# Nanobody substitutions against archaeal ribosomal protein eL31

The target was the archaeal large ribosomal subunit protein eL31.

Target sequence: MSQHSPRVHVIPLGDAWKASRLRRTDAAVRLVKEYAMRHGKASVVKISPKVNEILWANSRQSPPRRIRVVLEKEDEDTVVVRLENEASAEEKE

Starting nanobody, numbered sequentially along the chain: QVQLQESGGGLVQAGESLRLSCAASGGLTSDSSMGWFRQAPGKEREFVASIKIRNGNTYAMDFVKGRFTISRDNSKNTLYLQMNSLKPEDTAVYYCAAVQPSYTPEYIIYTWYWGQGTQVTVSS

A model of the two together, with the target as the first chain:
């Protein structure tokens, strides 16, 4: 059994579709925050603007049913949520 | 820093009501959300309902459909959960939570704050 150094997570967002139509994307953002807090074991969650853009790409009413992200532990209480293909400003100059 | 203190839990019979309260101190911003989670014995903590402070928009999970109402008193900085038609499966420790955003050019940063929980027990 091998272990990946970076771990990709697919966050299920289907429960957001149980919210009223105008609030679905807000509910999806909440699910991402909760997932990151729980799986990153952190109380501080940093979300890249690119992840946020995907959640809002189809309006308030049609968030994706799932989102593929990387969770990256920045320190003992901080987790970063970013896209797989996203380079941070800290990694590139 | 934000502190949250729950109250109002207790033992009730199925079909009865309870109102939970959560007093917040320490300066939540208007962009923050407050909400309720619950954890039954042996289960993972699960989201129940939330409210955005600025506009009062609420969300609630289907399993509490029509039975629980979240609200907030802006003047007292107090969050409420009105729980009606309680069922034995609602038995859990209920936690108040707050999520405060801040913004940098690189990230939207969310900080979670939690209360210590209040027990709700619904007997059949």
């Amino acid at each position: 059994m091998s272990q990946h150094s970076p771990r990709v997570h697919v966050i299920p967002l289907g429960d957001a579709w149980k919210a009223s139509r105008l609030r679905r994307t807000d509910a999806a953002v909440r699910l991402v925050k909760e997932y990151a807090m729980r799986h990153g074991k952190a109380s501080v969650v940093k979300i890249s603007p690119k992840v946020n853009e995907i959640l809002w790409a189809n309006s308030r009413q049609s968030p994706p049913r799932r989102i593929r992200v990387v969770l990256e532990k920045e320190d003992e209480d901080t987790v970063v949520v970013r896209l797989e293909n996203e380079a941070s400003a800290e990694e590139k100059e | 820093q934000v502190q949250l203190q729950e109250s109002g839990g207790g033992l009730v019979q199925a079909g009865e009501s309870l109102r939970l309260s959560c007093a917040a101190s320490g300066g939540l911003t208007s962009d923050s959300s407050m909400g309720w989670f619950r954890q039954a014995p042996g289960k993972e903590r699960e989201f129940v309902a939330s409210i955005k402070i600025r506009n009062g928009n609420t969300y609630a999970m289907d399993f509490v459909k029509g039975r629980f109402t979240i609200s907030r008193d802006n003047s007292k900085n107090t969050l409420y959960l009105q729980m009606n038609s309680l069922k034995p499966e609602d038995t859990a420790v209920y936690y108040c939570a707050a999520v405060q955003p801040s913004y940098t050019p690189e990230y939207i940063i969310y900080t979670w704050y939690w209360g210590q929980g209040t027990q709700v027990t619904v007997s059949s």

All structures and effects on binding described here came from computational prediction, with none measured by experiment.

## Candidate 1: P105S/Y107F

Both substitutions fell in the binder's CDR3, where P105 grazed target P49 and Y107 lay against target K46 and V80. With P105S/Y107F, the binder was predicted to grip the target less well, and the starting design remained the reference. The candidate could not be placed reliably, leaving no contacts to explain the drop.

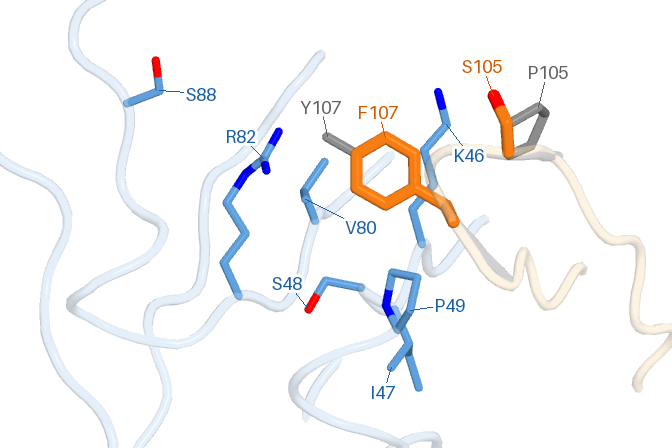
Y107F and P105S near target K46, P49, V80 and R82, with old side chains gray, new ones orange and target residues blue. Dashes in these pictures mark polar contacts in a single prediction; a bond that most other predictions lack is treated as absent in the text.

## Candidate 2: Y107S/I109L/Y110N

Besides Y107, this changed binder I109, which rested on target K46, and binder Y110, which touched target K33 and I47 and hydrogen-bonded backbone to backbone with V45. Following these substitutions, the binder was expected to bind far less tightly, and they were dropped. No dependable pose emerged. Replacing two aromatic rings with small polar groups probably removed too much packing surface.

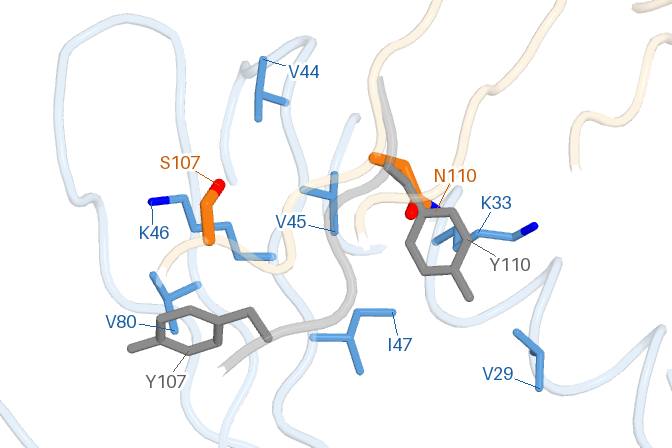
Y110N and Y107S, overlaid on the earlier pose, near target K33, V45, K46 and I47.

## Candidate 3: Y59D/P105S/Y107F

The CDR3 pair from candidate 1 returned alongside a substitution at CDR2 Y59, which leaned on target A19 and R23. Per the model, the trio probably enhanced recognition, and it became the reference.

Binder D59 formed a salt bridge with target R30. F107 spread across target K46, I47, S48, V80 and R82, while S105 made no lasting contact. Only Y59D separated this candidate from the first, so the new charge pair was the likely source of the gain.

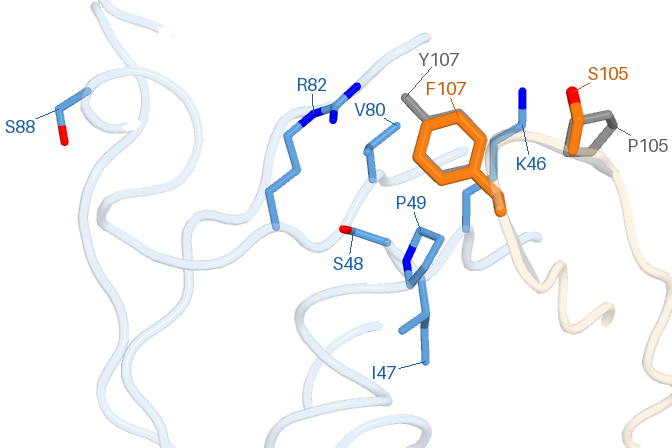
Y107F and P105S beside target K46, I47, S48, V80 and R82.

## Candidate 4: V99T/F107L

In CDR3, V99 only brushed target K33, whereas F107 covered the patch around target K46 and V80. V99T/F107L was a large predicted loss for binding and was discarded. Its pose was uncertain. Leucine may have been a poor replacement for a flat ring, although V99T could also have contributed.

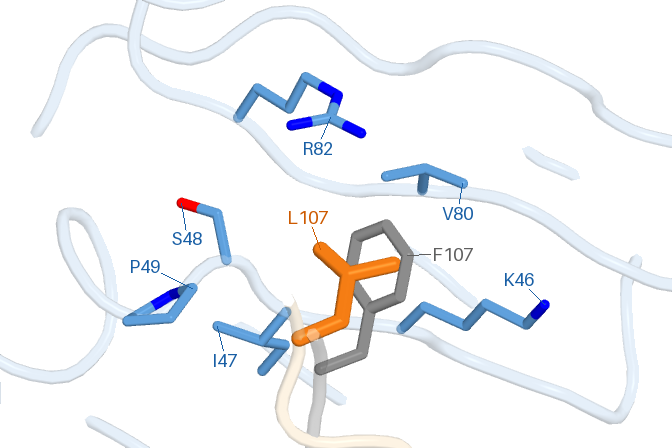
F107L near target K46, I47, V80 and R82.

## Candidate 5: T58V

The backbone of CDR2 T58 hydrogen-bonded to target R23. With T58V, the modelled grip was about the same, and the reference stood. V58 kept only a glancing contact with R23, suggesting that the hydrogen bond had contributed little.

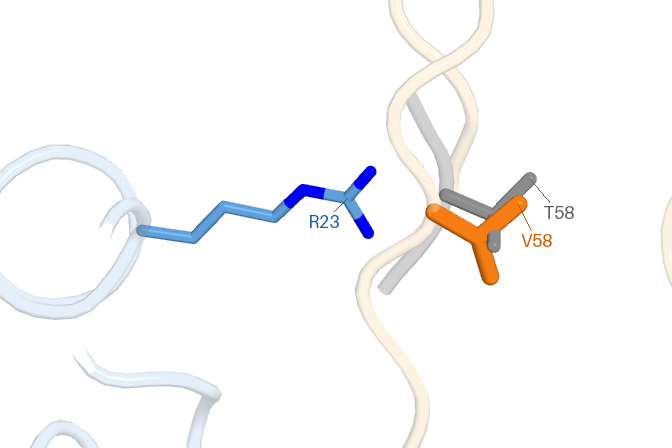
T58V beside target R23.

## Candidate 6: S50D/Y110I/T111V

CDR2 S50 skimmed target R30, and CDR3 T111 skimmed target S43 and V44. Binder Y110 still lay against target K33 and I47. Following these substitutions, the binder was expected to bind about as tightly as the reference, which was retained.

Binder I110 preserved the backbone bond to target V45 and touched K33 and V45, while binder V111 settled against target V44. D50 gained no salt bridge. A ring at 110 seemed dispensable in this combination, perhaps because β-branched residues suit strand pairing.

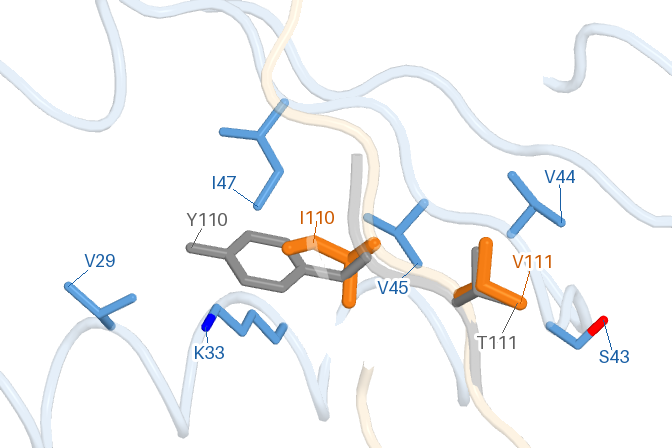
Y110I and T111V along target K33, V44, V45 and I47.

## Candidate 7: D59N

Binder D59 was salt-bridged to target R30. Per the model, D59N probably impaired recognition, so aspartate stayed. N59 lost the bridge and merely grazed target A27. Because asparagine is nearly the same size but neutral, this single substitution pointed to charge as the useful property.

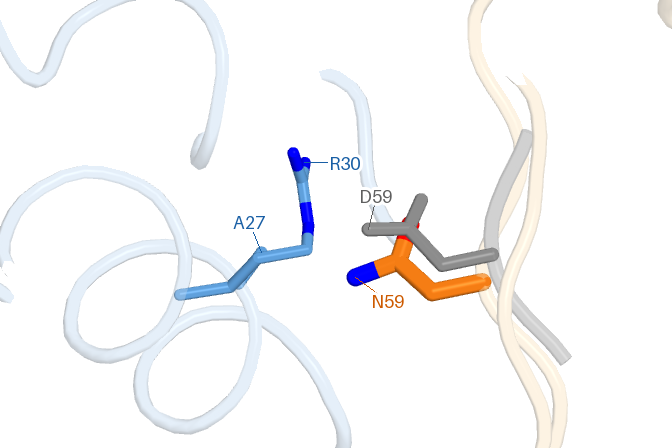
D59N near target A27 and R30.

## Candidate 8: N57R/W112Y

CDR2 N57 touched and hydrogen-bonded to target R23. CDR3 W112 lay against target K33, E34, M37 and S43, pairing its backbone with S43. N57R/W112Y was a predicted gain for binding and became the reference.

Binder Y112 kept M37, S43 and the backbone bond, and the binder's framework residue E44 now reached target R38. Binder R57 rested against target R23 despite their like charges, hardly an obvious advantage. The smaller ring at 112 may have let the framework sit closer, but the pair did not separate the two effects.

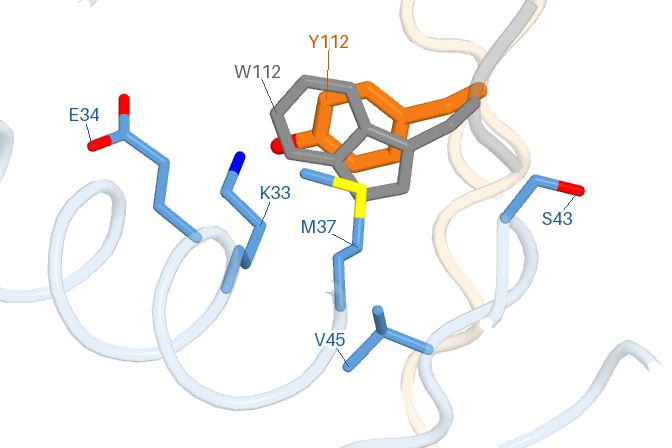
W112Y beside target K33, E34, M37 and S43.

## Candidate 9: I109W/Y110M

Binder I109 and Y110 ran along the target's V45–I47 strand, with I109 against K46 and Y110 also reaching K33. With I109W/Y110M, the predicted grip was far worse, and the reference was unchanged. The model found no convincing placement. A bulky indole at 109 or a flexible methionine at 110 might have upset the strand pairing.

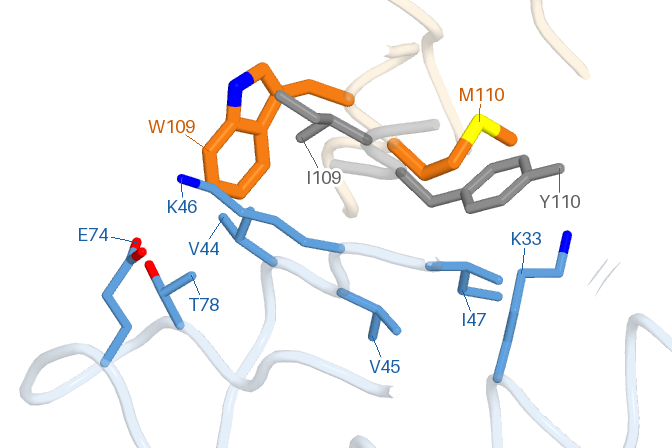
Y110M and I109W, overlaid on the earlier pose, near target K33, V45, K46 and I47.

## Candidate 10: R57P

Binder R57 sat against the similarly charged target R23. Following R57P, the binder was expected to bind about as tightly as before, and arginine was kept. P57 had no persistent target contact. Position 57 therefore seemed to matter little, making W112Y the likelier contributor in candidate 8.

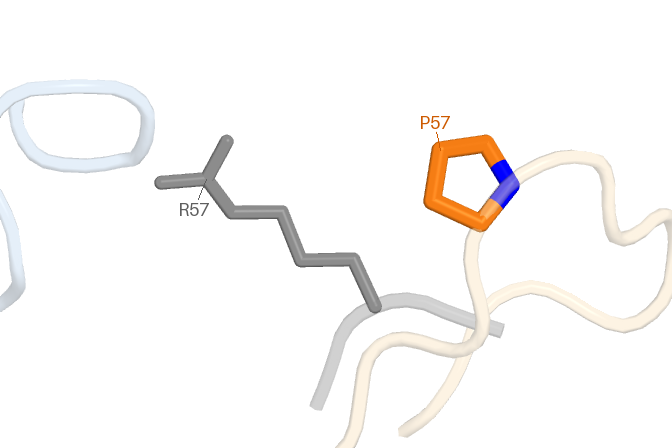
R57P, with the old binder overlaid on the new pose and no target residue near enough to draw.

## Candidate 11: F107L/Y110F

Binder F107 covered the target's K46/V80 patch, and binder Y110 contacted target K33 and I47. Per the model, F107L/Y110F probably impaired recognition severely, and it was set aside. There was no trustworthy pose to inspect. Suspicion fell on F107L, shared with candidate 4, since position 110 had already tolerated losing its hydroxyl in candidate 6.

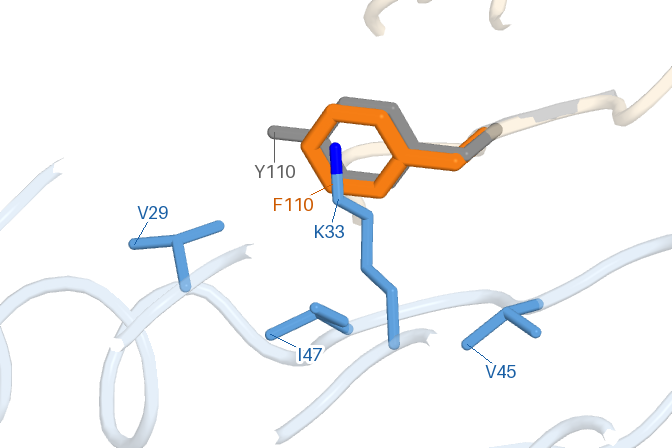
Y110F near target V29, K33, V45 and I47.

## Candidate 12: F107I/Y112D

These substitutions replaced binder F107, over target K46 and V80, and binder Y112, against target M37 and S43. The pair was a large predicted loss for binding and was not carried forward. The binding mode was unresolved. Another aliphatic residue at 107 fitted the emerging need for a ring, but a carboxylate beside target M37 and E34 could also have been costly.

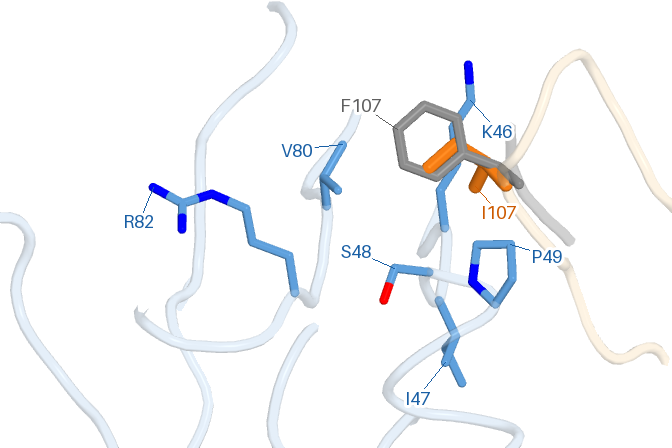
F107I near target K46, I47, V80 and R82.

## Candidate 13: T111I/Y112W

Binder T111 lightly touched target S43 and V44, while its neighbor Y112 rested on target M37 and S43. With T111I/Y112W, the modelled grip was far worse, so the reference held.

Binder W112 regained target K33 and E34, and I111 only brushed S43, but binder E44 lost target R38. Extra contact around the indole apparently did not compensate. This agreed with a preference for tyrosine at 112, although T111I was not tested alone.

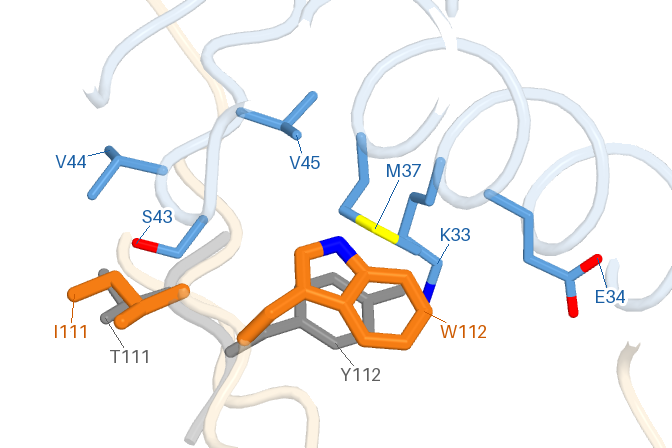
Y112W and T111I beside target K33, E34, M37, S43 and V44.

## Candidate 14: F107Y/I108Y/Y112N

Between the contacts of F107 and Y112, binder I108 touched target N52 and paired its backbone with target I47. Following substitution of all three, the binder was expected to bind far less tightly, and none was kept.

Binder Y107 lacked the contact with target R82, Y108 added target P49, and N112 retained target M37 while adding a hydrogen bond to the S43 backbone. Binder D59 touched target R23, and E44 again lost target R38. The backbone pairing survived, so altered side-chain fit or framework position may have been responsible.

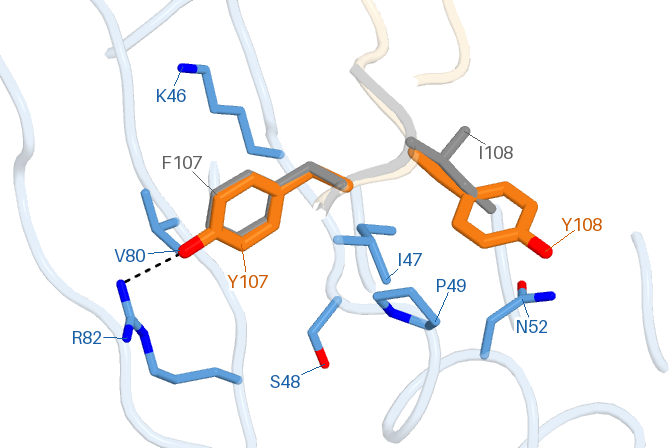
F107Y and I108Y near target K46, I47, P49, N52 and R82.

## Candidate 15: D31N/D59E/P101V

Neither CDR1 D31 nor CDR3 P101 made consistent contact with the target. In the current reference, binder D59 no longer bridged to target R30 and only grazed R23. Per the model, the three substitutions probably enhanced recognition, and this became the reference.

Binder E59 restored the salt bridge with R30, while N31 and V101 still lacked stable contacts. Glutamate's extra reach was the simplest explanation, though indirect effects from the other two could not be excluded.

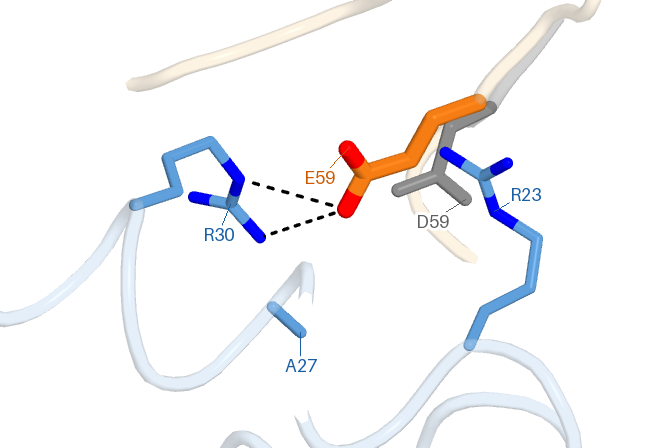
D59E near target R23, A27 and R30.

## Candidate 16: F107W

Binder F107 now lay against target K46, S48, V80 and R82. F107W was a predicted gain for binding and was adopted.

W107 gave up R82 but covered target K46, I47, S48 and V80 and extended to A89 and K92. Binder E106 also reached target K92. The broader indole probably bridged the target's strands and C-terminal helix better than a phenyl ring could.

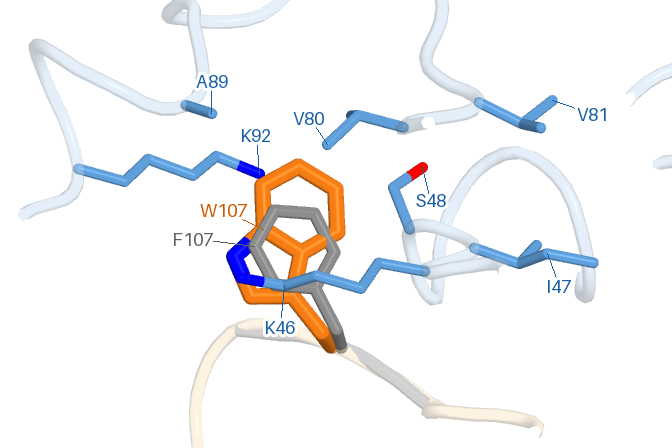
F107W among target K46, I47, S48, V80, A89 and K92.

## The final design

Candidate 16 was the best overall, with a confidently modelled interface and far better predicted binding than the start. It carried D31N/N57R/Y59E/P101V/P105S/Y107W/W112Y.

Final sequence: QVQLQESGGGLVQAGESLRLSCAASGGLTSNSSMGWFRQAPGKEREFVASIKIRNGRTEAMDFVKGRFTISRDNSKNTLYLQMNSLKPEDTAVYYCAAVQVSYTSEWIIYTYYWGQGTQVTVSS

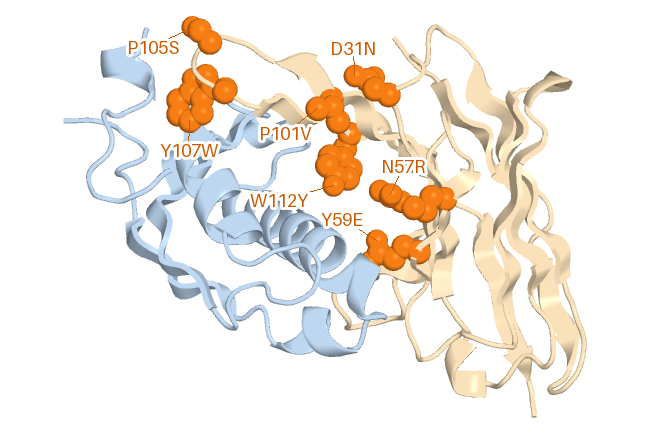
The final complex, with the target pale blue, the binder pale orange and side chains differing from the start as orange spheres.

## What eL31 wanted from a binder

The predictions favored a CDR3 running alongside a target strand, with the backbones of binder 108, 110 and 112 bonded to target I47, V45 and S43. Position 107 called for an aromatic ring over target K46 and V80, preferably tryptophan. Tyrosine was favored at 112, against target M37. Position 110 accepted tyrosine or, in one combination, isoleucine. Isoleucine remained at 108 and 109, where alternatives were tried only with other substitutions.

Outside CDR3, the predictions favored an acid at binder 59 facing target R30, with glutamate in the best design. Framework F37, E44, F47 and W114 met target E34, R38, R30 and M37, respectively, but were never varied. Positions 57 and 58 appeared tolerant.

The model argued against neutralizing 59 and, less directly, against nonaromatic residues at 107 or small polar ones at 112. Added contacts alone were a poor guide: candidates 13 and 14 each gained some while their predicted binding fell sharply.